Biochemist: The target is an MGMT family protein from Kribbella: MDREEYVEAVLVAVESIPAGRVATYGDIAEYVGQGGPRQVGAVMREYGGAVGWWRVIRASGIPADEVLDQQIQLLRGDGIRVTNGKVNLREVRWNPEEQL

The starting nanobody, numbered sequentially like the target, is: QVQLVESGGGSVQAGGSLRLSCAASGYYNRVYYMGWFRQAPGKEREGVAALSRILGTTYYADSVKGRFTVSLDNAKNTVYLQMNSLKPEDTALYYCAATVSPKKDLLRPENYDYWGQGTQVTVSA

The two are predicted to dock like this:
Amino acid sequence: MDREEYVEAVLVAVESIPAGRVATYGDIAEYVGQGGPRQVGAVMREYGGAVGWWRVIRASGIPADEVLDQQIQLLRGDGIRVTNGKVNLREVRWNPEEQL
Amino acid sequence: QVQLVESGGGSVQAGGSLRLSCAASGYYNRVYYMGWFRQAPGKEREGVAALSRILGTTYYADSVKGRFTVSLDNAKNTVYLQMNSLKPEDTALYYCAATVSPKKDLLRPENYDYWGQGTQVTVSA
């Protein structure tokens, strides 16, 4: 994919995450089938505001640094439990084959 | 599966206006681009306008630029084509289309996966 196509693919993938679920940056990269977590992160930093950016987190279950409080509030608004700044990925990880 | 239903076609005199609507249902949040196409009798289907669902970027055929405006109502999953300053040459069956994968050349019919049944627009001199 070229750059514009890749950006659209990442954003559509993120918008597909239902409320109450989360994905890692690596999960999005795997769903798109191109690039890695860093490339997804670059797209999200520039364009993430157009989609449900708070539903994408690090594999650690810890939200990104600079928007930690805002991301936690949005995740809780989705019904996700956040304890000590951490999400339990085993409980809420998005499976793209799942129908909601 | 994405279902598309067009409406708003009709007959107008040259210089008039029409607004076409395309209601989308099914897996709409998987859609990358929505497009409007038209086909006059004896002619190939041609792209008129297209729009990125998330980023809102719009694309127009040169023949309609400045006269037609494509827009999206995300709350209703509905794409509109506002057609102003209509000419007899705009007479055609108008189709809404959607693609569920990344594409370039968004005014090419071959790049679209789902199609509506079409709505007729007739512009009399």

Structural biologist: Every structure and binding outcome here is computed, not measured.

Biochemist: Is the nanobody predicted to bind more tightly or more loosely with S52->L, V100->T and D105->G?

Structural biologist: More tightly, by prediction, so this mutant becomes the template for further changes. In CDR2, S52 hydrogen-bonds to target E8, whereas leucine rests against target E4 and E8. The backbones of binder R53 and I54 now bond to E8 instead. In CDR3, position 100 makes no steady contact, and G105 only grazes target E5.

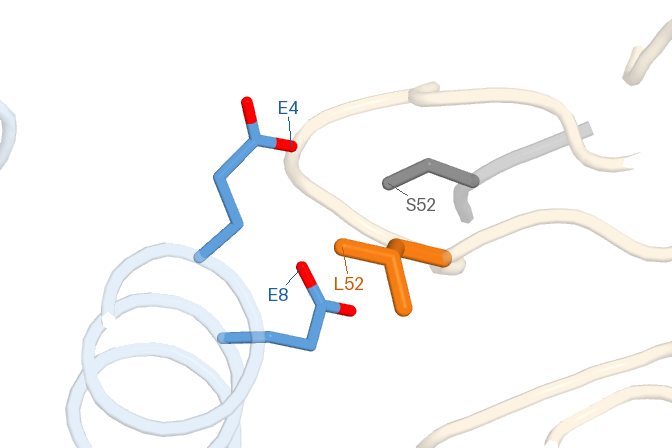
S52->L beside target E4 and E8, with the old side chain gray, the new one orange and target residues blue. Only one of the repeated predictions is pictured each time, with dashes for its possible hydrogen bonds; the description keeps to bonds found in a majority of the models.

Biochemist: In the model, will the target be bound less tightly after Y32->R?

Structural biologist: Yes, far less tightly in the model, so the template stays. Both side chains at this CDR1 position touch target A9 and V12, though binder P102 loses target M1. That nonpolar patch probably suits a ring better than a charge.

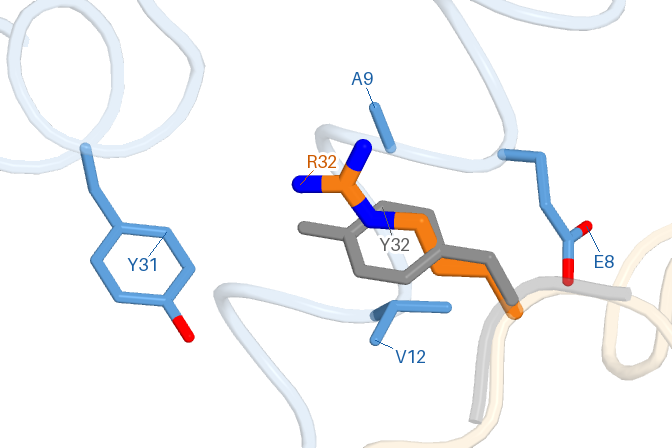
Y32->R with target E8, A9, V12 and Y31.

Biochemist: Is computed binding enhanced by T57->S?

Structural biologist: No, predicted binding is essentially unaltered, and T57 stays. Serine keeps this CDR2 residue's hydrogen bond to target E4 but loses the packing against it. New bonds, from binder Y59 to target E4 and binder G105 to target E5, may compensate.

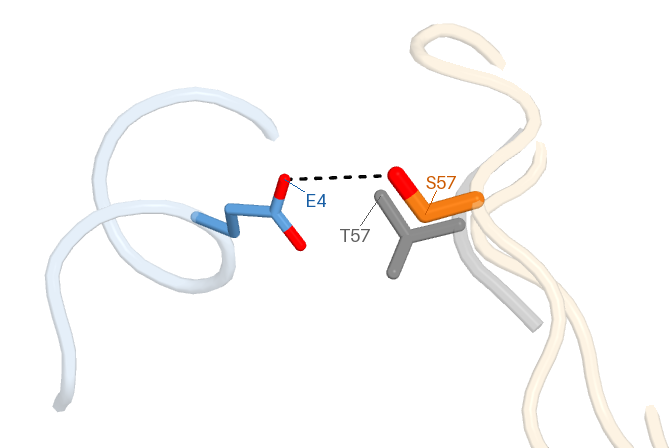
T57->S beside target E4.

Biochemist: Is weaker binding expected with L52->S?

Structural biologist: Yes, much weaker binding is predicted, so leucine stays. With serine back in place of the leucine lying against target E4 and E8, the model finds no reliable binding arrangement. This reversal isolates L52 as important to the template.

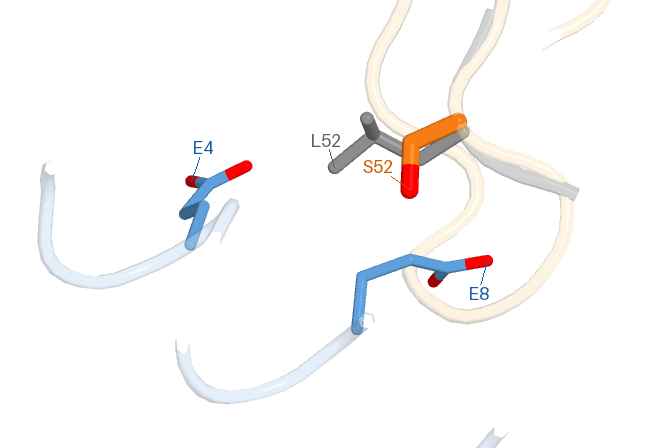
L52->S overlaid on the template's pose, with target E4 and E8.

Biochemist: Suppose I predict that Y33->G makes a better binder. Do you agree?

Structural biologist: I agree, it is predicted to bind better and becomes the template. Y33 in CDR1 only brushes target E5 and E8, and glycine makes no steady contact. Its neighbor Y32, however, trades target V12 for E5 and E8, hydrogen-bonding to the E5 backbone. Removing one ring may let the other settle against the helix.

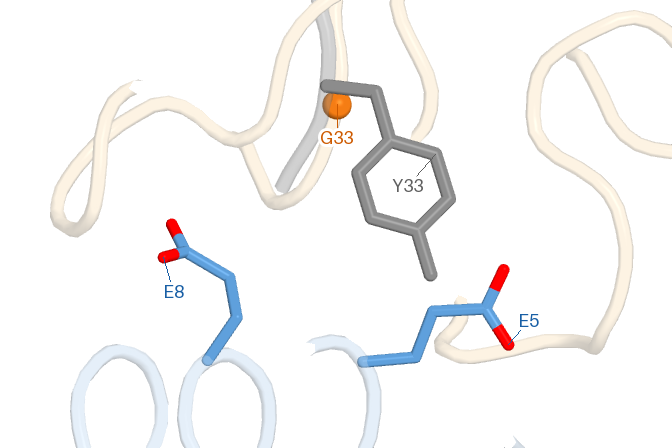
Y33->G with target E5 and E8.

Biochemist: If we introduce Y32->R now, should we expect improvement?

Structural biologist: No, expect a steep decline, so we keep tyrosine. Arginine touches target A9 and V12 but gives up the packing against E5 and E8 and the bond to the E5 backbone. Extra room next door apparently doesn't rescue it.

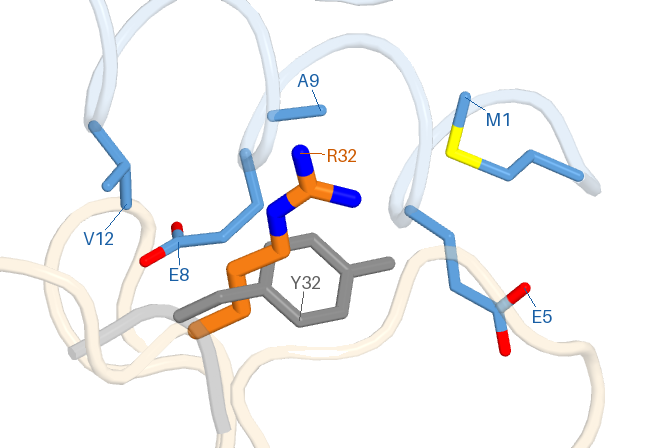
Y32->R with target M1, E5, E8, A9 and V12.

Biochemist: Do Y27->F, Y32->W and L55->M together tighten or loosen modelled binding?

Structural biologist: They loosen it in the prediction, and none is kept. F27 in CDR1 lacks tyrosine's hydroxyl and loses the hydrogen bond to target Q99. W32 keeps tyrosine's contacts and adds target V12, while M55 in CDR2 exchanges target E4 for L11. The lost bond may matter, but no change is isolated.

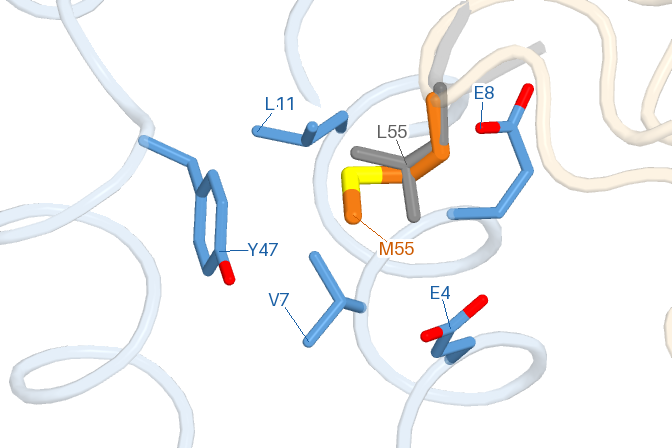
L55->M with target E4, V7, E8, L11 and Y47.

Biochemist: Is the target expected to be held less tightly after Y32->Q?

Structural biologist: Yes, less tightly as modelled, and the template stands. Glutamine reaches target A9 and V12 but loses E5 and E8, and binder P102 loses target M1 and A9. Since a neutral replacement also falls short, the ring itself seems valuable.

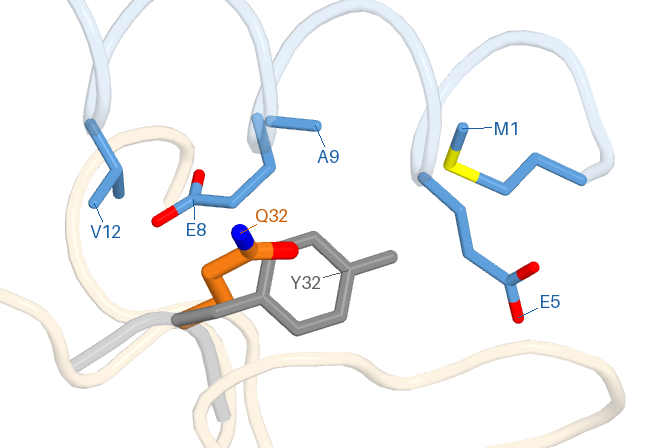
Y32->Q with target M1, E5, E8, A9 and V12.

Biochemist: Do L52->N, I54->V and T57->G enhance computed binding?

Structural biologist: No, predicted binding is greatly diminished, and the mutant is dropped. In the template, L52 and T57 meet target E4, and I54 covers target E8, L11 and V12. The mutant has no convincing placement, perhaps because each change strips nonpolar surface from CDR2.

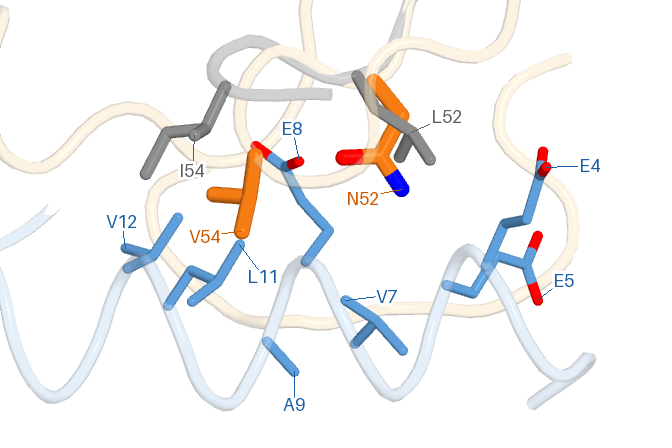
I54->V and L52->N overlaid on the template's pose, near target E4, E8, L11 and V12.

Biochemist: Would you expect poorer binding from L52->R?

Structural biologist: Yes, far poorer binding is expected, so L52 remains. Arginine still lies against target E4 and E8 and adds a salt bridge to E4. But binder Y32 and G105 lose their hydrogen bonds to target E5, suggesting that fitting the longer side chain disturbs the other loops.

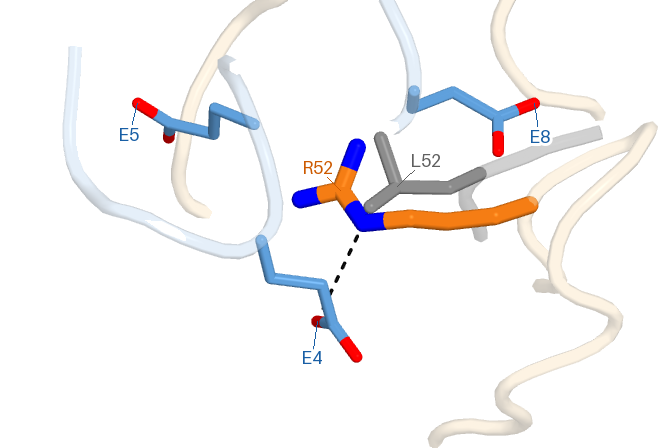
L52->R with target E4, E5 and E8.

Biochemist: Agree or disagree: Y32->V, I54->S and K104->H are predicted to make a better binder?

Structural biologist: Disagree; computed binding is far worse, and the template stays. The changes replace the ring against target E5, E8 and A9, the isoleucine against target L11 and V12, and a CDR3 lysine touching target M1. No dependable complex emerges, so lost hydrophobic packing is only a plausible cause.

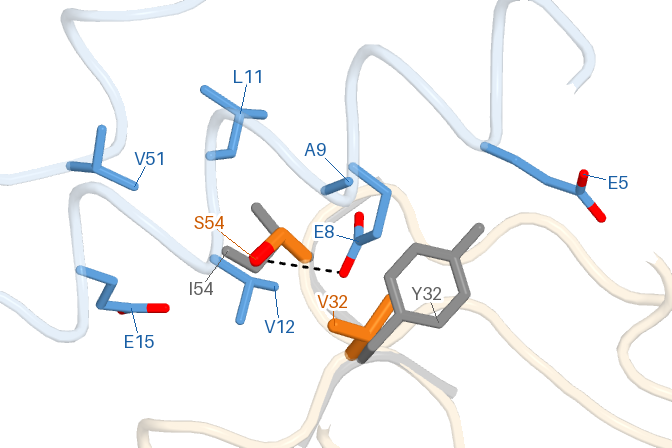
I54->S and Y32->V near target E5, E8, A9, L11 and V12.

Biochemist: Should we expect improvement from R30->W, I54->D and L55->F?

Structural biologist: No, expect a large decline; none carries forward. The template's R30, in CDR1, bonds to the backbone of target P96, while its I54 and L55 cover target V7, L11, V12 and Y47. The mutant can't be placed reliably. Aspartate near target E8 and nonpolar residues looks unfavorable, though either new ring could contribute.

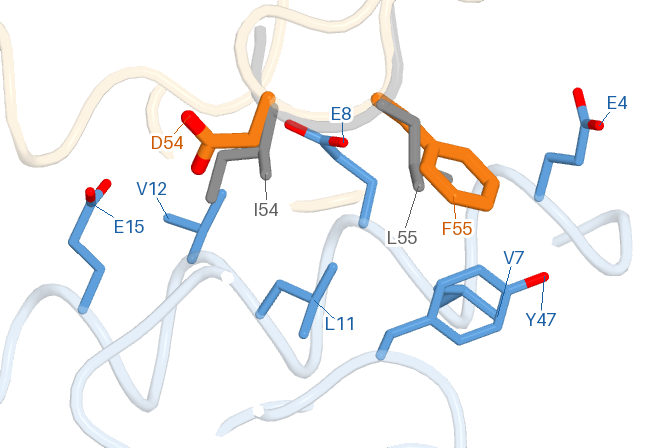
L55->F and I54->D overlaid on the template's pose, near target V7, E8, L11, V12 and Y47.

Biochemist: Is predicted binding tighter or looser with V31->Y, L55->F and G105->A?

Structural biologist: Much looser, the model predicts, so the template is unchanged. Binder V31 only skims target V12, L55 sits against target V7 and Y47, and the G105 backbone bonds to target E5. Every replacement is bulkier, so crowding is possible, but the mutant's position is too uncertain to tell.

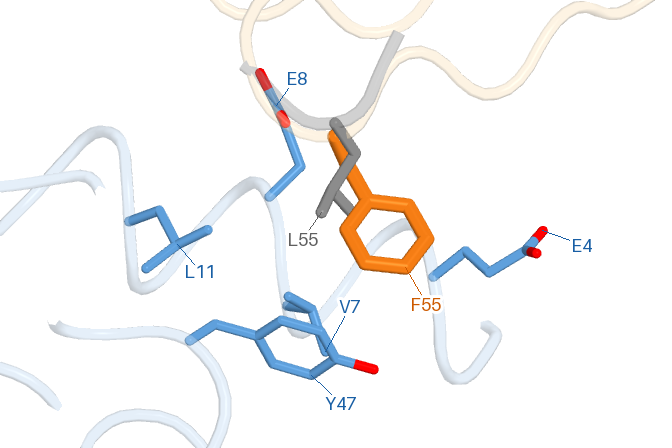
L55->F with target E4, V7, E8, L11 and Y47.

Biochemist: Is the target expected to be bound less tightly after L52->V?

Structural biologist: Yes, far less tightly by prediction, and leucine is retained. Valine yields no trustworthy placement, so being hydrophobic seems insufficient. Shorter and branched nearer the backbone, it may not reach across target E4 and E8 as leucine does.

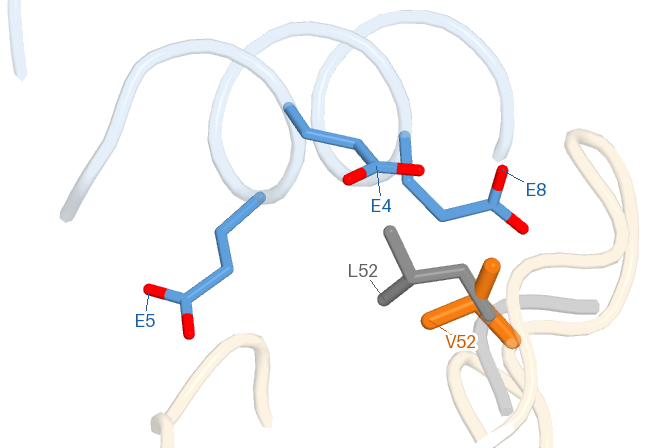
L52->V with target E4, E5 and E8.

Biochemist: Is computed binding enhanced by L52->R, P102->V and K103->R?

Structural biologist: No, it is sharply diminished in the model, and all are discarded. In CDR3, V102 adds target E5 to proline's contacts with M1 and A9, while position 103 stays peripheral. R52 again forms a salt bridge with target E4, and binder Y32 and G105 again lose their bonds to target E5.

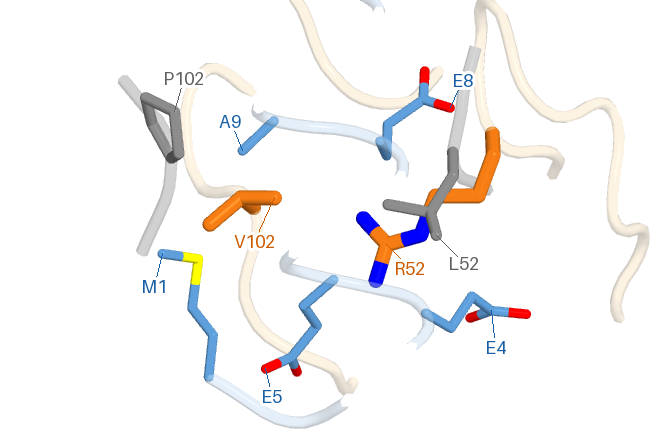
P102->V and L52->R with target M1, E4, E5, E8 and A9.

Biochemist: Is weaker binding expected with K104->P?

Structural biologist: No, better binding is predicted, and this becomes the template. Proline touches target M1 just as lysine does. Binder Y59 gains a hydrogen bond to target D2, while binder P102 loses target M1. These contacts don't clearly explain the gain; proline may stiffen CDR3 in a useful shape.

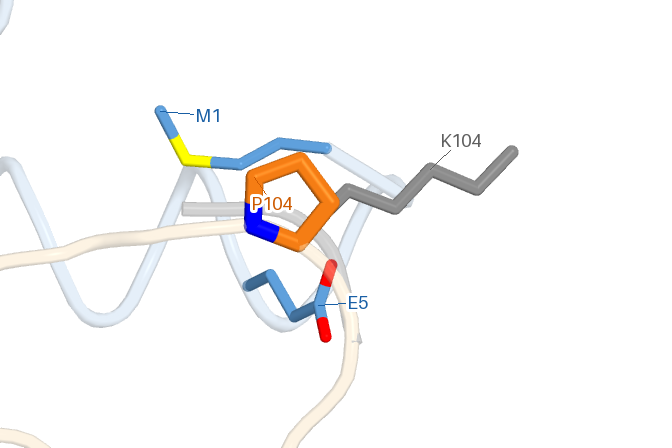
K104->P with target M1 and E5.

Biochemist: Say I claim Y32->R improves this template. Do you agree?

Structural biologist: I disagree; it is predicted to bind far worse, so Y32 stays. Arginine keeps target E8 and A9 and forms a salt bridge with E5, but loses the bond to that residue's backbone, and binder P102 loses target A9. Charge pairing seems a poor substitute for tyrosine's fit.

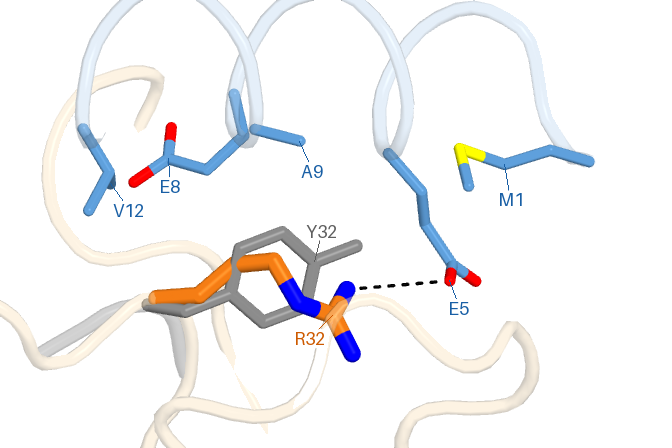
Y32->R with target M1, E5, E8, A9 and V12.

Biochemist: Which design is best overall?

Structural biologist: The one carrying Y33->G, S52->L, V100->T, K104->P and D105->G, predicted to bind far better than the start, with a confidently modelled interface: QVQLVESGGGSVQAGGSLRLSCAASGYYNRVYGMGWFRQAPGKEREGVAALLRILGTTYYADSVKGRFTVSLDNAKNTVYLQMNSLKPEDTALYYCAATTSPKPGLLRPENYDYWGQGTQVTVSA

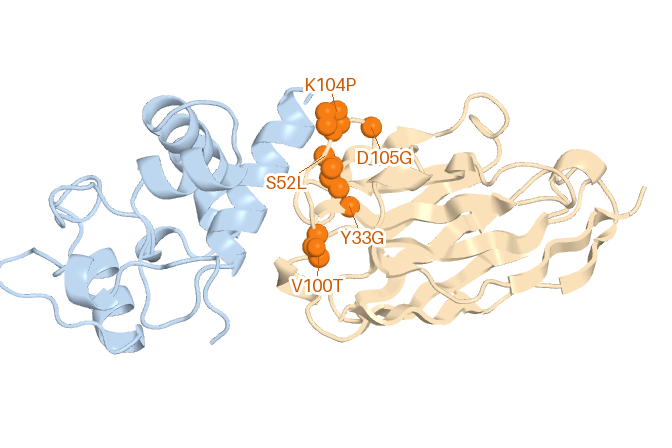
The final complex, with the target pale blue, the binder pale orange and side chains that differ from the start as orange spheres.

Biochemist: So what does this target want from a binder?

Structural biologist: The predictions favor a close fit along its N-terminal helix. The best-supported binder choices are leucine at 52, against target E4 and E8, and tyrosine at 32, against target E5, E8 and A9, helped by glycine at 33. Binder I54 and L55 cover target V7, L11, V12 and Y47, so aliphatic side chains look suitable there, although both are varied only alongside other changes.

The backbone of binder residues 53 to 55 hydrogen-bonds to target E8, and binder R53 pairs with target E15. Threonine or serine serves at 57, facing target E4. In CDR3, proline is favored at 104, beside the G105 backbone bond to target E5.

The predictions disfavor shortening residue 52, removing the ring at 32 and, more tentatively, making 54 polar. Acidic as the helix is, they also disfavor arginine at 32 or 52, even when it forms a salt bridge.